# Editing a minibinder against a TIM barrel protein

The target is a xylose isomerase-like TIM barrel domain-containing protein from Bacillota.

Target sequence: MTKTHPITVSSWTLGDKCSFEDRCKAASEAGYDGIGLRAETYVDALNEGLTDKDILDILAKYNIRCTEVEYIVQWCEEPRTYEQKYKEQMCFHMCELFGVKHINTGLMEDYPIDYTAKKLQELAARAGKWIIALEPMPYSGLPNLDKTWKIMQKANCDNVYMLLDMWHWVRADQPYNMLTKEQAKRVISIQLMTLIQDHTLNQFCVMNQCMTV

Starting binder: ERDEKYRFVKKTVRFDPDDSGDPDDPDFLEEILETFEKFSDANRRILKFSSPDFFEDFDDRLRR

Predicted starting complex, target first:
Amino acid sequence: MTKTHPITVSSWTLGDKCSFEDRCKAASEAGYDGIGLRAETYVDALNEGLTDKDILDILAKYNIRCTEVEYIVQWCEEPRTYEQKYKEQMCFHMCELFGVKHINTGLMEDYPIDYTAKKLQELAARAGKWIIALEPMPYSGLPNLDKTWKIMQKANCDNVYMLLDMWHWVRADQPYNMLTKEQAKRVISIQLMTLIQDHTLNQFCVMNQCMTV
Amino acid sequence: ERDEKYRFVKKTVRFDPDDSGDPDDPDFLEEILETFEKFSDANRRILKFSSPDFFEDFDDRLRR
Repeated sequence: MTKTHPITVSSWTLGDKCSFEDRCKAASEAGYDGIGLRAETYVDALNEGLTDKDILDILAKYNIRCTEVEYIVQWCEEPRTYEQKYKEQMCFHMCELFGVKHINTGLMEDYPIDYTAKKLQELAARAGKWIIALEPMPYSGLPNLDKTWKIMQKANCDNVYMLLDMWHWVRADQPYNMLTKEQAKRVISIQLMTLIQDHTLNQFCVMNQCMTV
Repeated sequence: ERDEKYRFVKKTVRFDPDDSGDPDDPDFLEEILETFEKFSDANRRILKFSSPDFFEDFDDRLRR
């Protein structure tokens, strides 16, 4: 007997133009139990004048949770920039605040595998109890499963998993059966892009209202 | 009347072992693999609706 896994809406879908309360309202009215939040979205909520308590109260008001924290990038650059350090600290704070265990993580620029693995060890150590979920993405420094897995194996970190976005997977021209059982044990989430028609969808009408701000 | 408009909605399914099931259970692993096959098929079918502007907007989201 398999377990039912709740489906939540990614931060990508909700965009970055609406107030925090409108974001929660839109996702709740569309029937989702959870939303993803980017570090910049969280900071925007603070800039609206909300405290951490206000943010938690709004989530509770709409019976919705934050279920993903995003997005660490530029973790291979040396020296580490202020912006990169700040984003990591915000992601760690958000994990503590919302009870999220993993942080969606990407890599824009291409680096050699051994160098990337060393920087991944350093990132995983900074994350401590939280999981780094690497997202393979074409035209990035983690362009496909093969390179991403090689980096993960060389780094050999207990707290490094994968987020597999199927949109990116198919764009990398990868068959589904390429993923081995060993690799699947290191998958913490799967994202699915869906396509829906604008004229028939209540959840899109609410999200359009939210996303057009 | 003009072309029918479509919207992209990205959804997430989490497989956190503490919240989702026993990591030693072979049924849990099979659920991951079955979800993966189903989602791969779904996204391959809709790949043709993307545009060059969509990919550029996606890169902007990573710069953060």

All structures and binding effects here are computed estimates that await experimental testing.

## The strand and neighboring helices

What happens when the binder's strand takes R7G, K10L and K11E together? Arg7 and Lys10 form salt bridges with target Asp198 and Asp165, respectively, while Lys11 rests against target Ile7, Tyr32 and Thr194.

The mutant is a better predicted binder and becomes the working design. Both salt bridges go, but the three positions keep their backbone pairing, and Glu11 hydrogen-bonds to target Tyr32 and Thr194. Binder Asp3 and Glu4 also engage the target's C-terminal end. These gains may outweigh the losses, though no single edit can be credited.

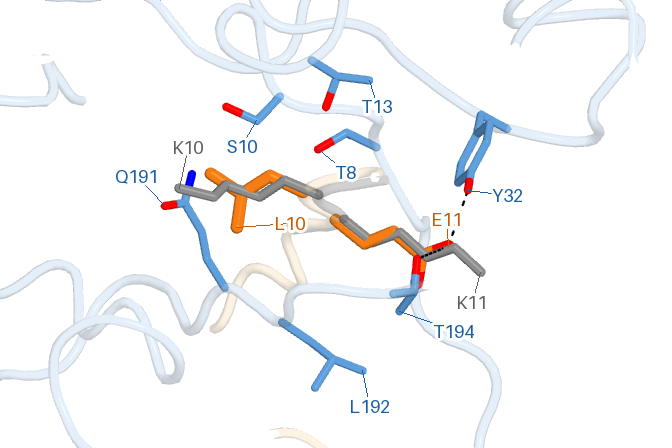
K10L and K11E near target Ser10, Tyr32 and Thr194, with old side chains gray, new ones orange and target residues blue. These views use one predicted model apiece and draw its polar contacts as dashes; the discussion ignores those that don't recur across predictions.

How does L62A fare in the second helix? Binder Leu62 lies against target Trp12, Met137 and His168.

Predicted binding is about the same, and the edit is dropped. Alanine reaches only Trp12, suggesting that the other contacts contribute little.

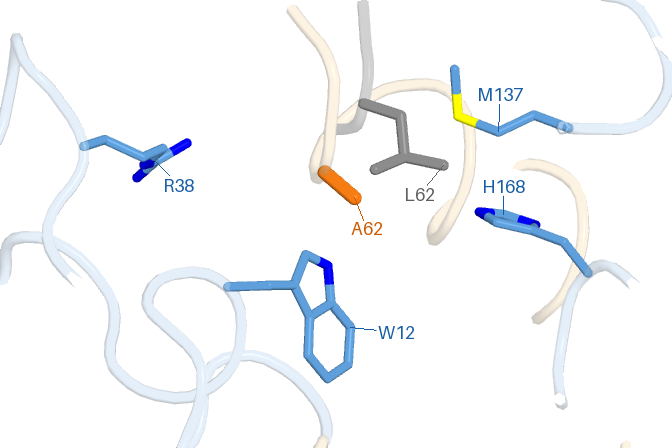
L62A beside target Trp12, Met137 and His168.

What do V13I, E37M and N43D do together? Strand residue Val13 touches target His5 and pairs with target Ile190. In the first helix, Glu37 hydrogen-bonds to target Tyr176, and Asn43 to the backbone of target Trp167 and Met193.

This mutant is a far poorer predicted binder, with no reliable pose, and is discarded. Aspartate lacks asparagine's hydrogen-bond donor and brings a charge into hydrophobic surroundings. That could be costly, but the other edits may share the blame.

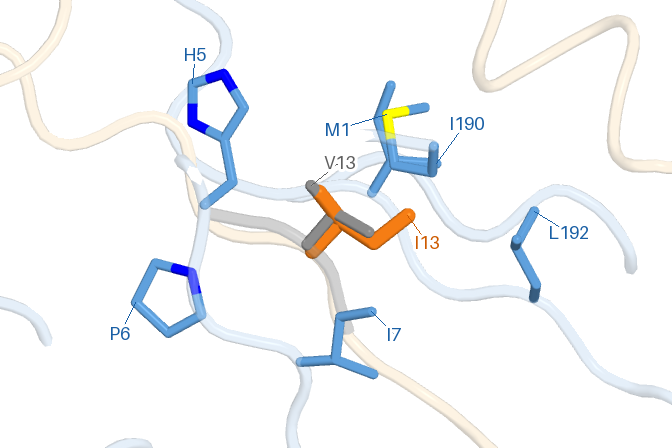
V13I near target His5, Ile190 and Leu192.

What follows from F8L in the strand? Binder Phe8 sits among target Trp12, Met193, Leu195 and residues 207 to 209.

The mutant is a comparable predicted binder, so Phe8 stays. Leucine loses Trp12 but keeps the rest, so hydrophobic packing probably matters more here than an aromatic ring.

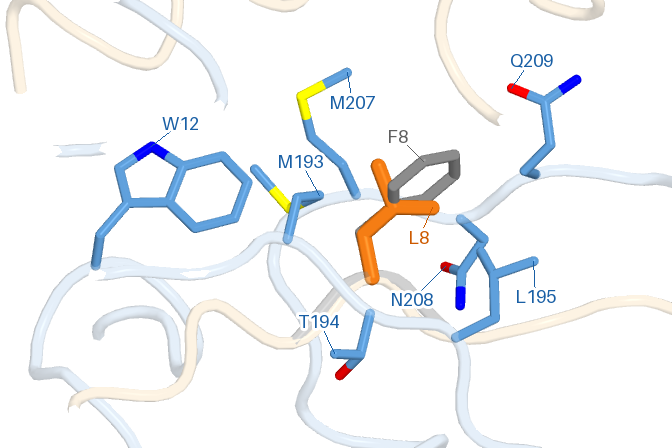
F8L among target Trp12, Met193, Leu195 and Met207.

## The helices and their connecting loop

How does the first helix respond to F36M? Binder Phe36 occupies a hydrophobic pocket of target Leu164, Met166, Trp169, Tyr176, Leu179 and Ile190.

The result is a better predicted binder and the new working design. Methionine keeps these partners except Ile190, while binder Phe15 and Pro23 gain packing against target Ile188 and Lys185. A flexible side chain may fit this pocket more easily than a rigid ring.

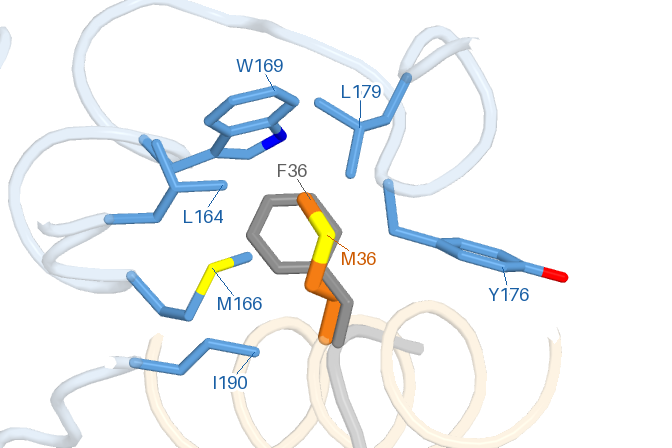
F36M among target Leu164, Met166, Trp169 and Tyr176.

Does P52V make a difference? Binder Pro52, early in the second helix, has no lasting contact with the target.

Predicted binding holds level, and proline stays. Valine also makes no steady contact, which likely explains the indifference.

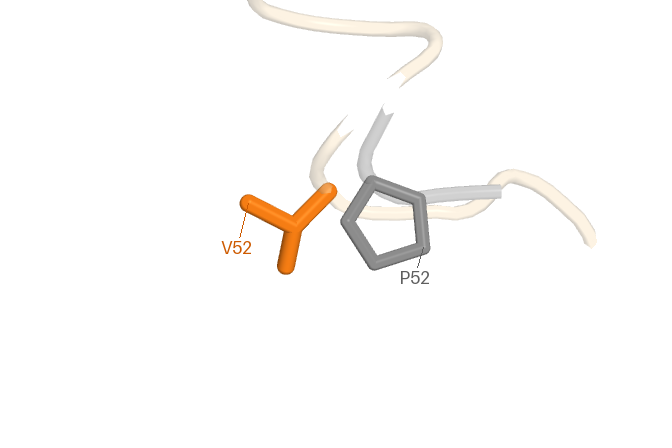
P52V, with no target residue close enough to draw.

What about S50V in the connecting loop? Binder Ser50 only grazes target Trp167 and Gln209.

A far poorer predicted binder results, and the edit is rejected. No dependable pose emerges, and serine's faint contacts do not explain so large a change.

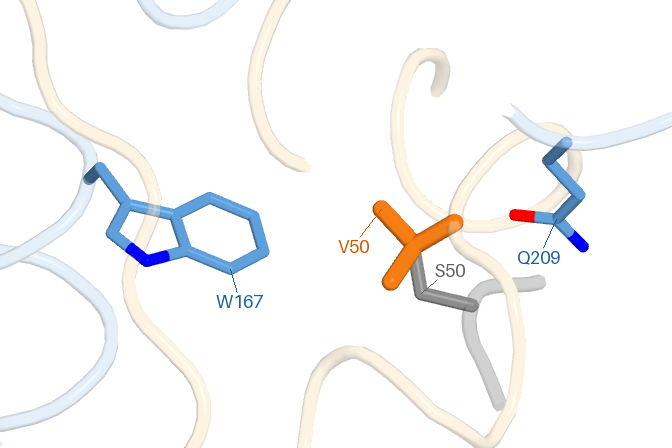
S50V near target Trp167 and Gln209, with the mutant laid onto the earlier design's pose.

What does R64F do at the binder's C-terminus? Arg64 just brushes target Arg38.

The mutant is neither a better nor a poorer predicted binder, and arginine remains. Phe64 hydrogen-bonds to target Arg38 through its backbone, which requires no particular side chain.

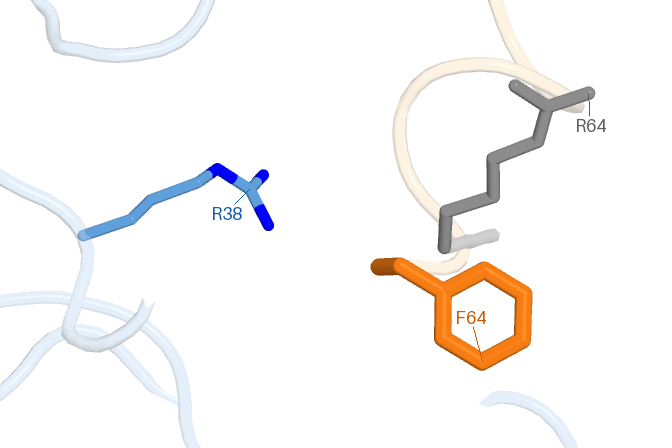
R64F beside target Arg38.

How does F55I affect the second helix? Binder Phe55 leans on target Trp167.

This edit gives a better predicted binder and joins the working design. Isoleucine still meets Trp167, while binder Ser51 gains a backbone hydrogen bond to target Gln209 and binder Asn43 now touches target Leu192. The smaller side chain may let the surrounding structure settle more closely.

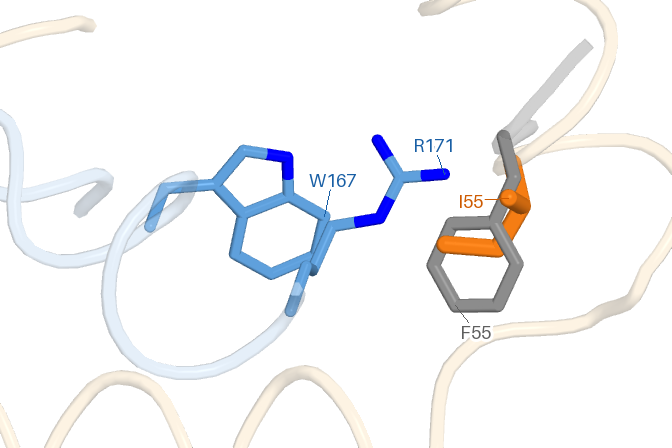
F55I near target Trp167 and Arg171.

What comes of combining K38E, S50V and D59Y? Binder Lys38, in the first helix, has no steady partner. Loop residue Ser50 now hydrogen-bonds to target Gln209, and Asp59, in the second helix, forms a salt bridge with target Arg171.

The combination is a poorer predicted binder and is set aside. Glu38 makes no steady contact, and Val50 skims target Met211. Tyr59 hydrogen-bonds to target Asp165 and meets target Trp167, His168 and Met193. Trading the salt bridge for a bulky ring may hurt, but that edit is not isolated.

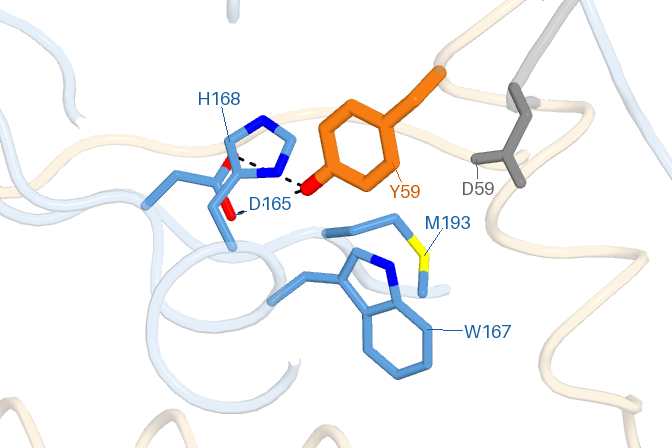
D59Y near target Asp165, Trp167, His168 and Met193, with the old binder laid onto the new pose.

How does R64F behave now that Ile55 is present? Binder Arg64 has no regular target contact.

This time the mutant is a poorer predicted binder, so Arg64 stays. The ring packs against target Arg38 and Tyr71, while binder Asp3, Glu4 and Lys5 lose contacts. The binder may shift to accommodate it, although the earlier neutral result shows that any cost depends on context.

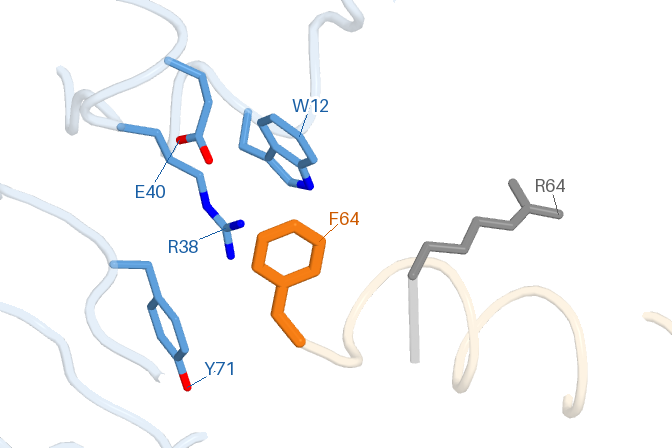
R64F near target Arg38 and Tyr71, with the old binder laid onto the new pose.

## The strand and the binder's N-terminus

What happens with E11G, V13F and F58Y? In the strand, Glu11 hydrogen-bonds to target Tyr32 and touches target Ile7 and Thr194, while Val13 meets target His5. Phe58, in the second helix, nestles among target Trp12, Trp167, His168, Met193 and Met207.

Together they make a far poorer predicted binder, and none is kept. Gly11 retains only backbone pairing, Phe13 keeps valine's contacts, and Tyr58 loses His168 and Met207. Glycine's lost contacts and weak strand preference could matter, as could tyrosine's added hydroxyl, but the effects cannot be separated.

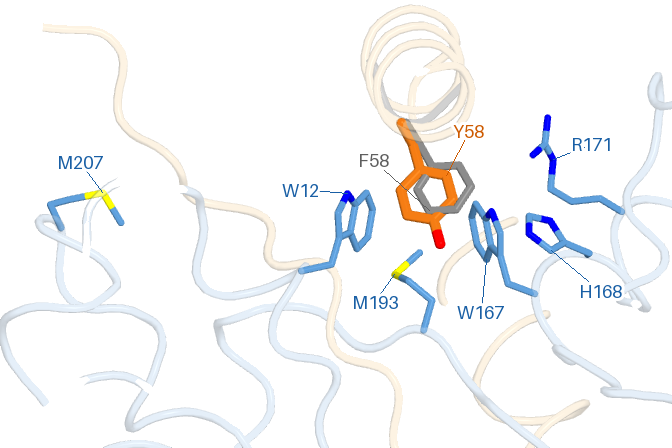
F58Y among target Trp12, Trp167, His168, Met193 and Met207.

What does G7K do to the strand? Binder Gly7 uses its backbone to hydrogen-bond with target Ile196 and Asn202.

The mutant is a much poorer predicted binder, so glycine stays. Lysine forms a salt bridge with target Asp198, as the original arginine did, and presses against target Leu201, Asn208 and Cys210. The Asn202 bond disappears, as does binder Glu4's pairing with target Met211. A long side chain probably crowds the target's C-terminal segment.

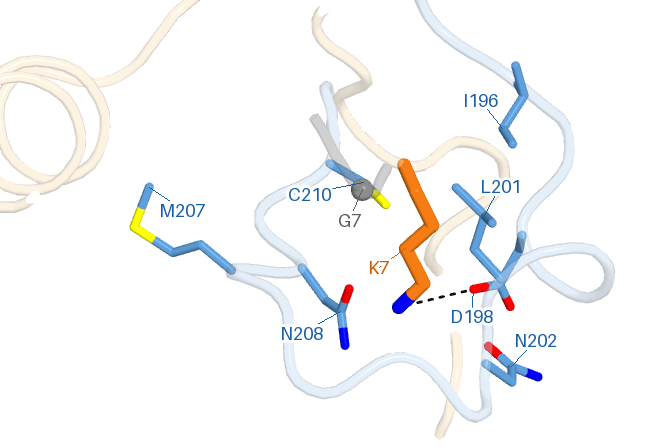
G7K near target Asp198, Leu201, Asn202, Asn208 and Cys210.

Does E1S matter at the binder's tip? Glu1 rests on target Thr212.

Predicted binding is essentially unchanged, and Glu1 is retained. Serine gives up the contact, which therefore seems dispensable.

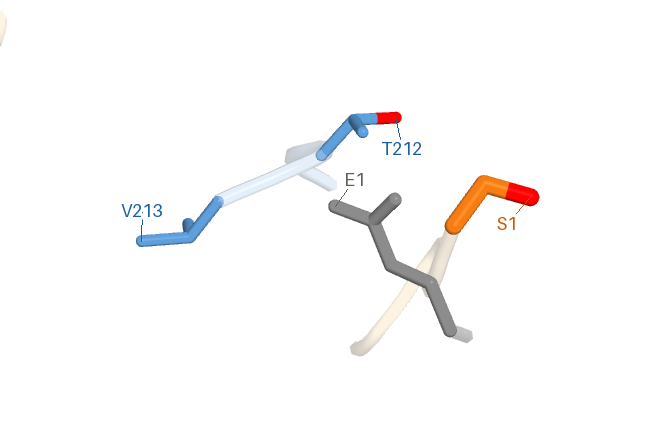
E1S near target Thr212 and Val213.

## Around target Trp167

How does S50V alone fare in the current working design? Binder Ser50 hydrogen-bonds to target Gln209.

Here the mutant is a similar predicted binder, and serine stays. Valine trades the hydrogen bond for packing against target Leu195, perhaps an even exchange. Binder Asp3 and Glu4 also lose contacts, so such losses need not be costly. Why this edit fared so differently before Ile55 is unclear.

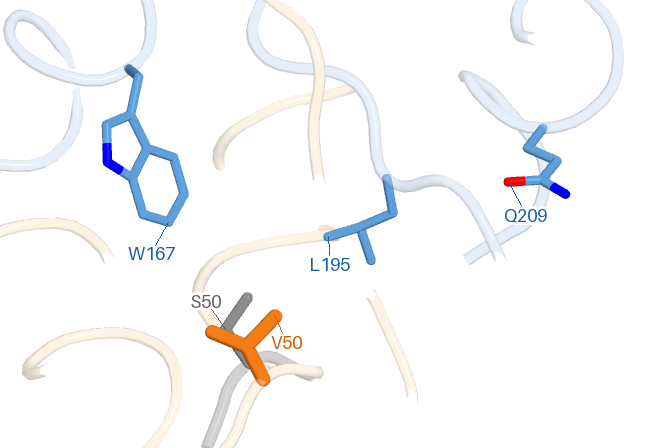
S50V near target Trp167, Leu195 and Gln209.

What is the effect of D24Y, F54E and F58N? Binder loop residue Asp24 forms a salt bridge with target Lys185. In the second helix, Phe54 covers target Trp167, Met207 and Gln209, and Phe58 lies among target Trp12, Trp167, His168, Met193 and Met207.

The outcome is a far poorer predicted binder, and the working design stands. Tyr24 hardly reaches Lys185, Glu54 has no steady partner, and Asn58 keeps only Trp167 and Met193. Polar side chains likely leave this hydrophobic patch poorly covered, though the lost salt bridge may contribute.

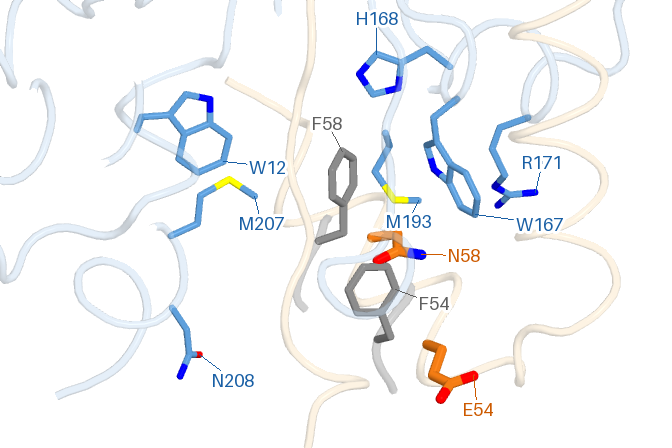
F54E and F58N near target Trp12, Trp167, Met193 and Met207.

What does N43R do in the first helix? Binder Asn43 packs against target Met166, Trp167, Leu192 and Met193, hydrogen-bonding to the backbone of Trp167 and Met193.

Arginine makes a far poorer predicted binder and is not adopted. It reaches target Val170 but loses the Trp167 hydrogen bond and the packing against Met166 and Met193. This site seems to suit a compact, neutral amide, consistent with the earlier mutant containing N43D.

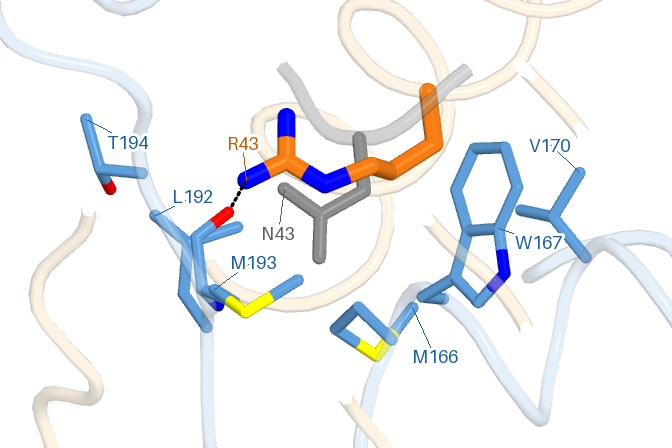
N43R among target Met166, Trp167, Val170 and Met193.

## What this target wants from a binder

The best design carries R7G, K10L, K11E, F36M and F55I. It is a far better predicted binder than the start, with a confidently modelled interface.

Final binder: ERDEKYGFVLETVRFDPDDSGDPDDPDFLEEILETMEKFSDANRRILKFSSPDFIEDFDDRLRR

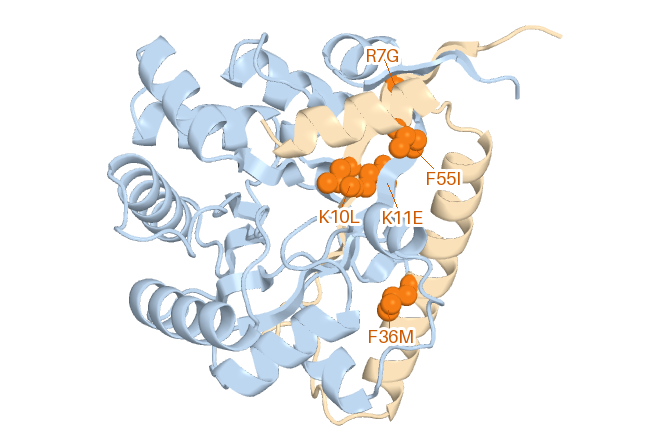
The final complex, with the target pale blue, the binder pale orange and side chains that differ from the start as orange spheres.

The predictions favor a binder strand, roughly positions 4 to 14, that hydrogen-bonds along the target's backbone. Glycine suits position 7, and either phenylalanine or leucine serves at 8. Leu10 and Glu11 belong to the favored strand, though neither was tested alone.

In the first helix, the predictions favor flexible methionine at 36 for the pocket around target Trp169, and asparagine at 43 for its hydrogen bonds to the target's backbone. In the second, they favor isoleucine over phenylalanine at 55. Combined edits also suggest keeping Phe54 and Phe58 against target Trp167 and Met207, and Asp59 opposite target Arg171.

Binder positions 1, 52 and 62 tolerate the edits tried, while valine at 50 and phenylalanine at 64 are neutral at best. The predictions argue against a long side chain at 7, a charge at 43 and, less certainly, polar replacements at 54 and 58. An added contact or salt bridge does not by itself make a better predicted binder.